# Substitutions in a nanobody against hydroxymethylpyrimidine kinase

The target was hydroxymethylpyrimidine kinase from Pseudomonadota: MAVKRVLVIAGSDPSGGAGIARDVATLAAIGVEAAPVITAITAQTHERFAGFEAVRPEMVRAQIDAALVSGGIGAVKIGMLATAEIAAQVSEALANCERLPVVLDPVLASSSGGTLLDEEGRQVLRERLLPRVFLLTPNLGETAILTGMPAAPTAAGAKAQAERLHALGCRRVLVKDGHGSGEQSSDLLYVEGEQSVAFSAPRRSGSARGTGCTLSSAIAGQLARGMALEDAIRAARAQVLARLQAVAP

The starting nanobody, numbered sequentially along its chain, was: QVQLAESGGGLVQAGGSLRLSCAASGRTSSIVAMGWFRQAPGKERDFVAGIVLSSGSTYYADSVKGRFTITRDNYKNTLYLQMDSLKPEDTAVYYCKGVVQEPGIMGLVDVWGQGTLVTVSS

All structures and binding outcomes below were computed, and none was measured.

## CDR3 and CDR2

The first mutant carried leucine in place of Gly104 and threonine in place of Gly107. Predicted binding was greatly diminished relative to the starting nanobody, which remained the template, the best design so far. In the template's CDR3, Gly104 only grazed target Arg99, while Gly107 formed a backbone-to-backbone hydrogen bond with it. The mutant could not be placed reliably on the target. A branched side chain at 107 may have obstructed that close approach, although the two substitutions were not separated.

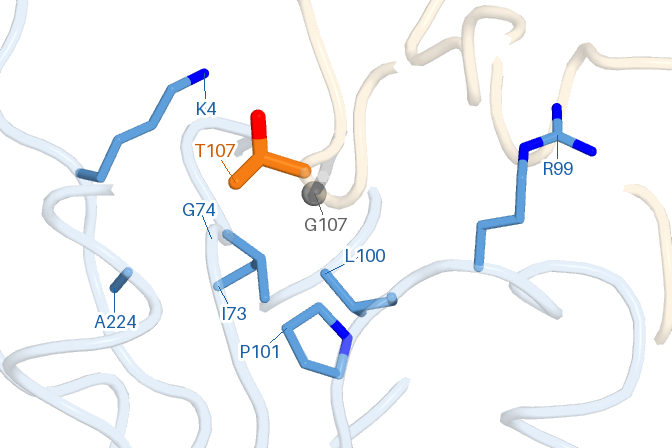
Threonine in place of Gly107 near target Arg99, Leu100 and Pro101, with the old side chain gray, the new one orange and target residues blue. The close-ups each come from a single predicted structure, whose polar contacts are dashed; the text counts only contacts that most of the models share.

Lysine in place of Ile51 was assessed together with leucine in place of Gly104. The computed verdict was a loss, and the template was kept. Before and after, binder position 51 in CDR2 only brushed target Val69, and position 104 only brushed target Arg99. The contacts did not explain the decline.

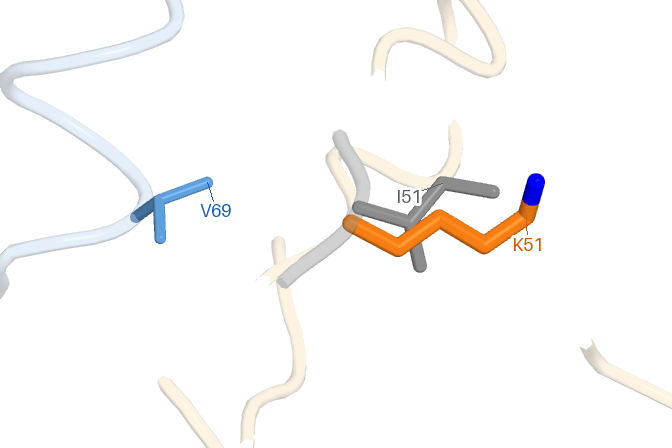
Lysine in place of Ile51, beside target Val69.

With glutamate in place of Ser57 and leucine in place of Tyr59, predicted affinity came out far behind the template's, and neither was retained. Binder Ser57 had hydrogen-bonded to target Asp65. Binder Tyr59 had lain against Asp65, Ala66 and Val69 on a target helix, bonding to the backbone of Ala62 and Ala66. No dependable complex emerged for the mutant. Repulsion between the new glutamate and target Asp65 was a plausible cause, and the branched leucine may also have fitted the helix poorly.

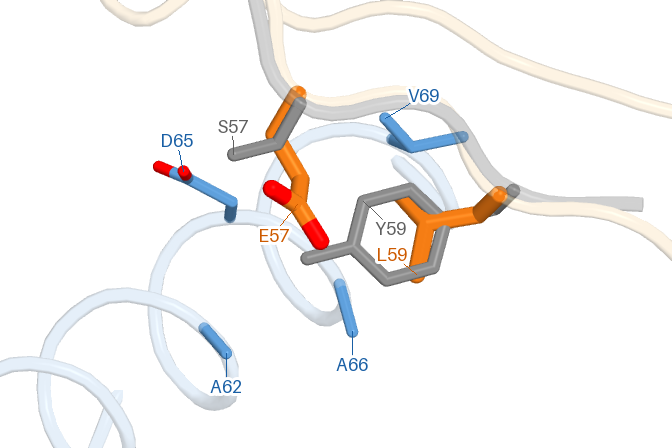
Leucine in place of Tyr59 and glutamate in place of Ser57, with target Ala62, Asp65, Ala66 and Val69.

Serine in place of Ile51, with valine in place of Leu108, seemed to hurt modelled binding badly, so the template stood. Binder position 51 stayed at the fringe of target Val69. Like the leucine, binder Val108 made backbone hydrogen bonds to target Lys4 and Ile73 and rested on Leu100, and it added packing against Ile73. Since no contact was lost, the cause was unclear. A small polar serine might have weakened the nanobody's own packing beneath CDR2.

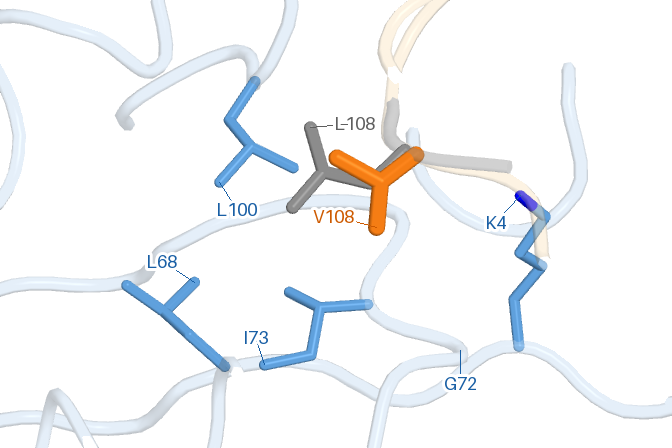
Valine in place of Leu108, among target Lys4, Ile73 and Leu100.

Methionine in place of Val52 and asparagine in place of Met106 were estimated to diminish binding, and were set aside. Binder Met52 kept the valine's contacts with target Asp65 and Val69 and also reached Leu68. However, three CDR2 hydrogen bonds disappeared: Ser54 to target Arg61, Ser57 to target Asp65, and Tyr59 to the backbone of target Ala62. In CDR3, the shorter, polar Asn106 still met target Pro101 but lost Phe134. Either a displaced CDR2 or reduced hydrophobic cover could have accounted for the result.

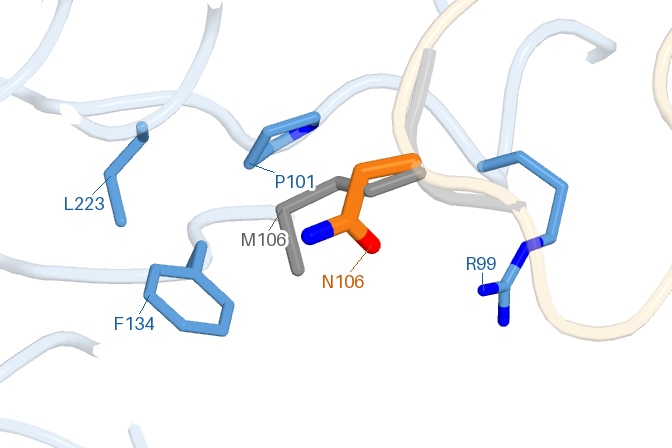
Asparagine in place of Met106, near target Arg99, Pro101 and Phe134.

The next mutant had phenylalanine in place of Ile51 and tyrosine in place of Ser55. Expected binding was sharply diminished, leaving the template unchanged. Binder Phe51, like the isoleucine, hardly reached target Val69. Binder Tyr55 leaned on target Arg61 but gave up the serine's hydrogen bond to target Asp65. Elsewhere, binder Tyr59 lost its packing against target Val69, as did binder Val99 against target Gly71, suggesting that the added bulk had shifted the nanobody on the helix.

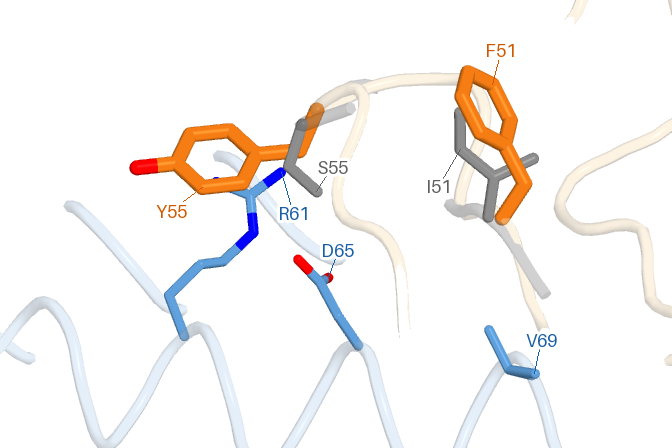
Tyrosine in place of Ser55 and phenylalanine in place of Ile51, with target Arg61, Asp65 and Val69.

## CDR3 along the target's loops

Arginine in place of Gly107 was evaluated with isoleucine in place of Asp110. The prediction was a heavy loss, and both were dropped. Binder Asp110 had only skimmed target Gly71 and Gly72, whereas binder Gly107 had paired with the backbone of target Arg99. The mutant found no convincing position on the target. As with threonine, there may have been no room for a side chain at 107, though a structural role for Asp110 within the nanobody could not be excluded.

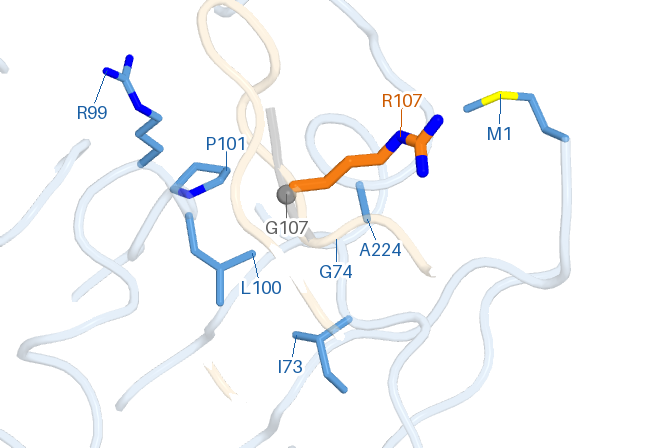
Arginine in place of Gly107, near target Ile73, Gly74, Arg99 and Pro101.

The computed affinity of the mutant with glutamate in place of Gln101 and glutamine in place of Pro103 fell behind that of the template, which was kept. Binder Gln101 had hydrogen-bonded to the backbone of target Asn96, Glu98 and Arg99. Glutamate still lay along this loop but lost the bond to Asn96, while binder Gln103 made fuller contact with target Arg99 than the proline had. An amide can donate hydrogen bonds to backbone carbonyls and a carboxylate cannot, which may have mattered here, as may the added charge beside target Glu98.

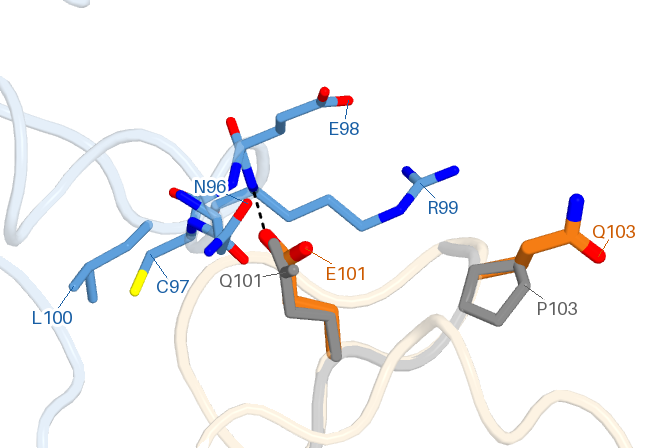
Glutamate in place of Gln101 and glutamine in place of Pro103, along target Asn96 to Leu100.

Serine in place of Gly104, with proline in place of Ile105, appeared to harm predicted binding severely, and neither was carried forward. Binder position 104 stayed marginal to target Arg99. Binder Ile105 had also just grazed Arg99, but the proline settled against target Met1 and Gly226. Binder Met106 left target Pro101 and Phe134, and binder Gly107 lost its backbone bond to target Arg99. A new backbone bond from Met106 to target Lys4 and a contact between binder Ser54 and target Asn96 evidently did not compensate. Both substitutions restrict backbone freedom, so they probably reshaped the loop.

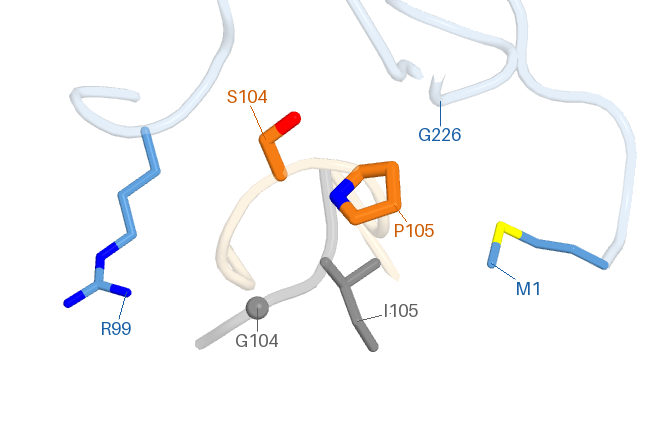
Proline in place of Ile105 and serine in place of Gly104, with the old binder laid onto the new pose near target Met1, Arg99 and Gly226.

## CDR1 and the CDR3 glycines

Tyrosine in place of Val32 and aspartate in place of Gly104 were estimated to reduce binding greatly, so the template stayed. Binder Val32 had nestled against target Leu68 and Cys97, while binder Gly104 had scarcely met the target. No trustworthy arrangement was obtained for the mutant. The aromatic ring may have been too large for the space between the target's helix and loop.

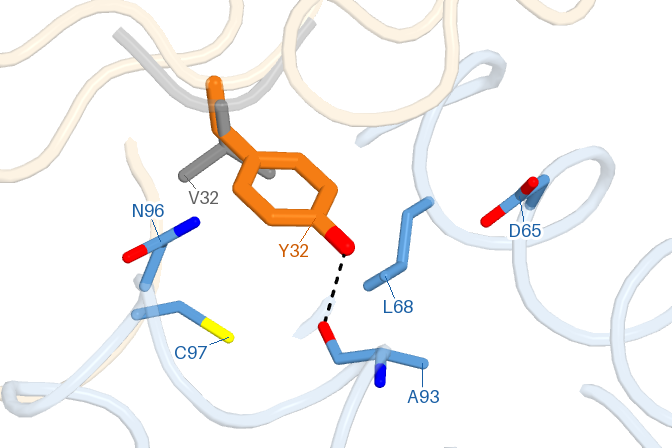
Tyrosine in place of Val32, near target Leu68, Asn96 and Cys97.

Another mutant combined isoleucine in place of Ala33 with leucine in place of Gly107. Modelled binding was much diminished, and the pair was discarded. The methyl group of binder Ala33 had sat against target Val69, and binder Gly107 had bonded to the backbone of target Arg99. The mutant's placement was uncertain, as it had been whenever Gly107 was replaced. That pattern suggested a need for glycine, although each such mutant carried a second substitution, and isoleucine could itself have crowded Val69.

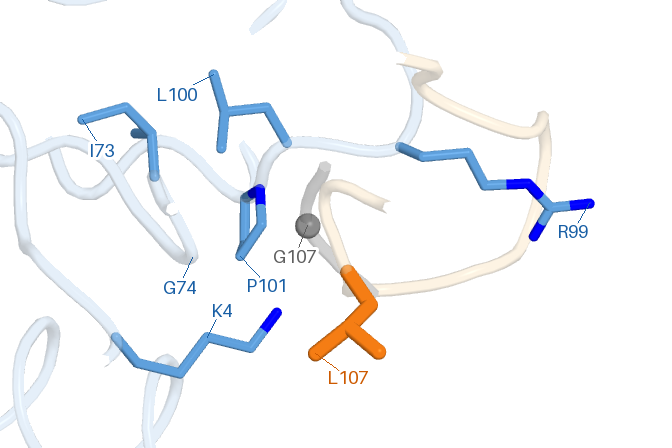
Leucine in place of Gly107, with the mutant laid onto the template's pose near target Ile73, Arg99, Leu100 and Pro101.

## The helix face and the hydrophobic loop residues

Methionine in place of Tyr59 was assessed with aspartate in place of Gly104. The computed verdict was a gain, and this mutant became the template. Binder Met59 lost the tyrosine's hydrogen bonds to the backbone of target Ala62 and Ala66 but still covered Asp65, Ala66 and Val69. Those bonds therefore appeared dispensable, perhaps because a flexible, unbranched side chain followed the helix surface well. Binder Asp104 made only glancing contact with target Arg99, although their opposite charges might have helped. Neither substitution could be credited alone, but the tolerance of Asp104 here pointed to Tyr32 as the likelier problem in the earlier mutant.

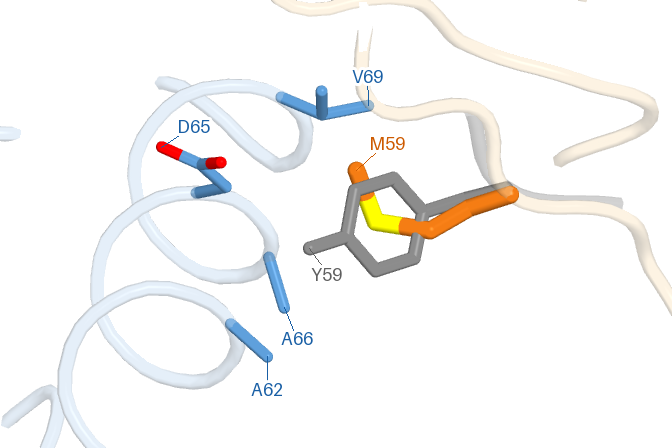
Methionine in place of Tyr59, with target Ala62, Asp65, Ala66 and Val69.

With asparagine in place of Ser57 and tryptophan in place of Met106, predicted affinity came out ahead of the new template's, and both were carried forward. Binder Asn57 preserved the hydrogen bond to target Asp65, though not the packing that serine had against it in this template. Binder Trp106 kept target Pro101 and Phe134 and extended onto Arg99. The broad indole plausibly covered more of this patch, consistent with the decline when asparagine occupied 106, but its contribution was not isolated.

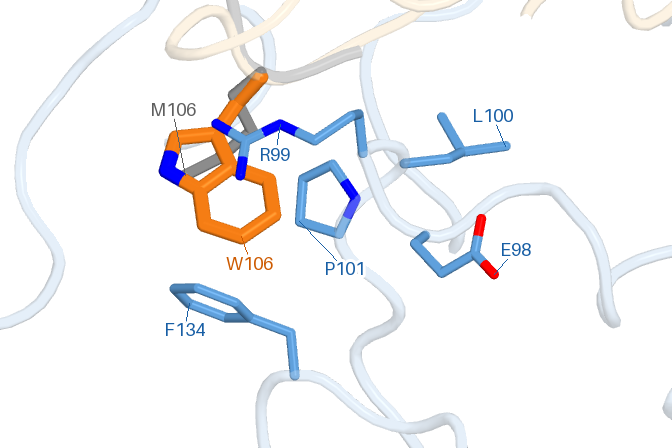
Tryptophan in place of Met106, with target Arg99, Pro101 and Phe134.

Histidine in place of Met59, with tyrosine in place of Leu108, seemed to damage expected binding greatly, and the template was retained. Binder Met59 had covered the target helix, while binder Leu108 had rested on target Leu100 and bonded through its backbone to target Lys4 and Ile73. The mutant yielded no reliable complex. Tyrosine may have been too bulky to let those bonds form, or the more polar histidine may have suited target Ala66 and Val69 poorly.

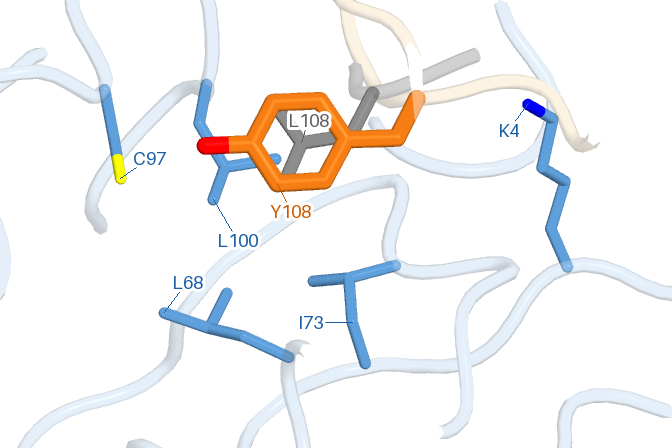
Tyrosine in place of Leu108, among target Lys4, Leu68, Ile73 and Leu100.

## The whole interface

The best design carried Asn57, Met59, Asp104 and Trp106. Its complex was modelled with confidence, and its predicted binding was far better than the starting nanobody's.

Its sequence was: QVQLAESGGGLVQAGGSLRLSCAASGRTSSIVAMGWFRQAPGKERDFVAGIVLSSGNTMYADSVKGRFTITRDNYKNTLYLQMDSLKPEDTAVYYCKGVVQEPDIWGLVDVWGQGTLVTVSS

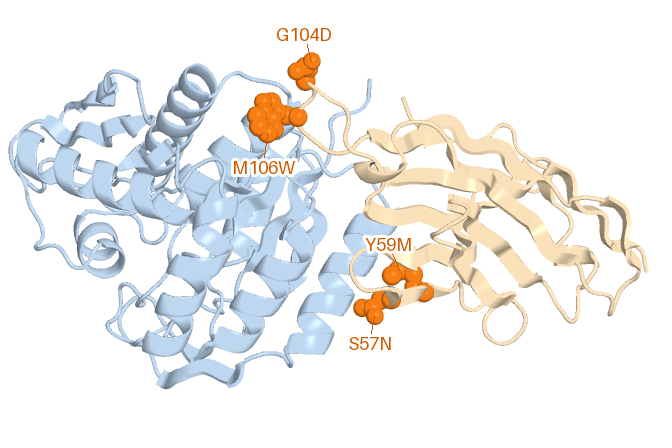
The whole final complex, with the target pale blue, the binder pale orange and side chains that differ from the start as orange spheres.

Along the target helix, the predictions favored small, neutral hydrogen-bonding side chains on the binder: Ser54 facing target Arg61, and Ser55 and Asn57 facing target Asp65. Beside these, the best design had flexible, nonpolar methionine at 59, compact Val32, Ala33 and Val52, and framework Phe47, together covering the surface around target Leu68 and Val69. Binder Ile51 made little contact, yet every mutant that replaced it fared worse.

Along the target loops, the predictions favored an amide at binder position 101, a large hydrophobic side chain at 106 over target Pro101 and Phe134, glycine at 107 and leucine at 108. These last two bonded through their backbones to target Arg99, Lys4 and Ile73.

The predictions disfavored acidic side chains at binder positions 57 and 101, added bulk at 32, 33, 52 and 55, proline at 105, and any side chain at 107. Because the substitutions always came in pairs, each of these preferences remained an inference.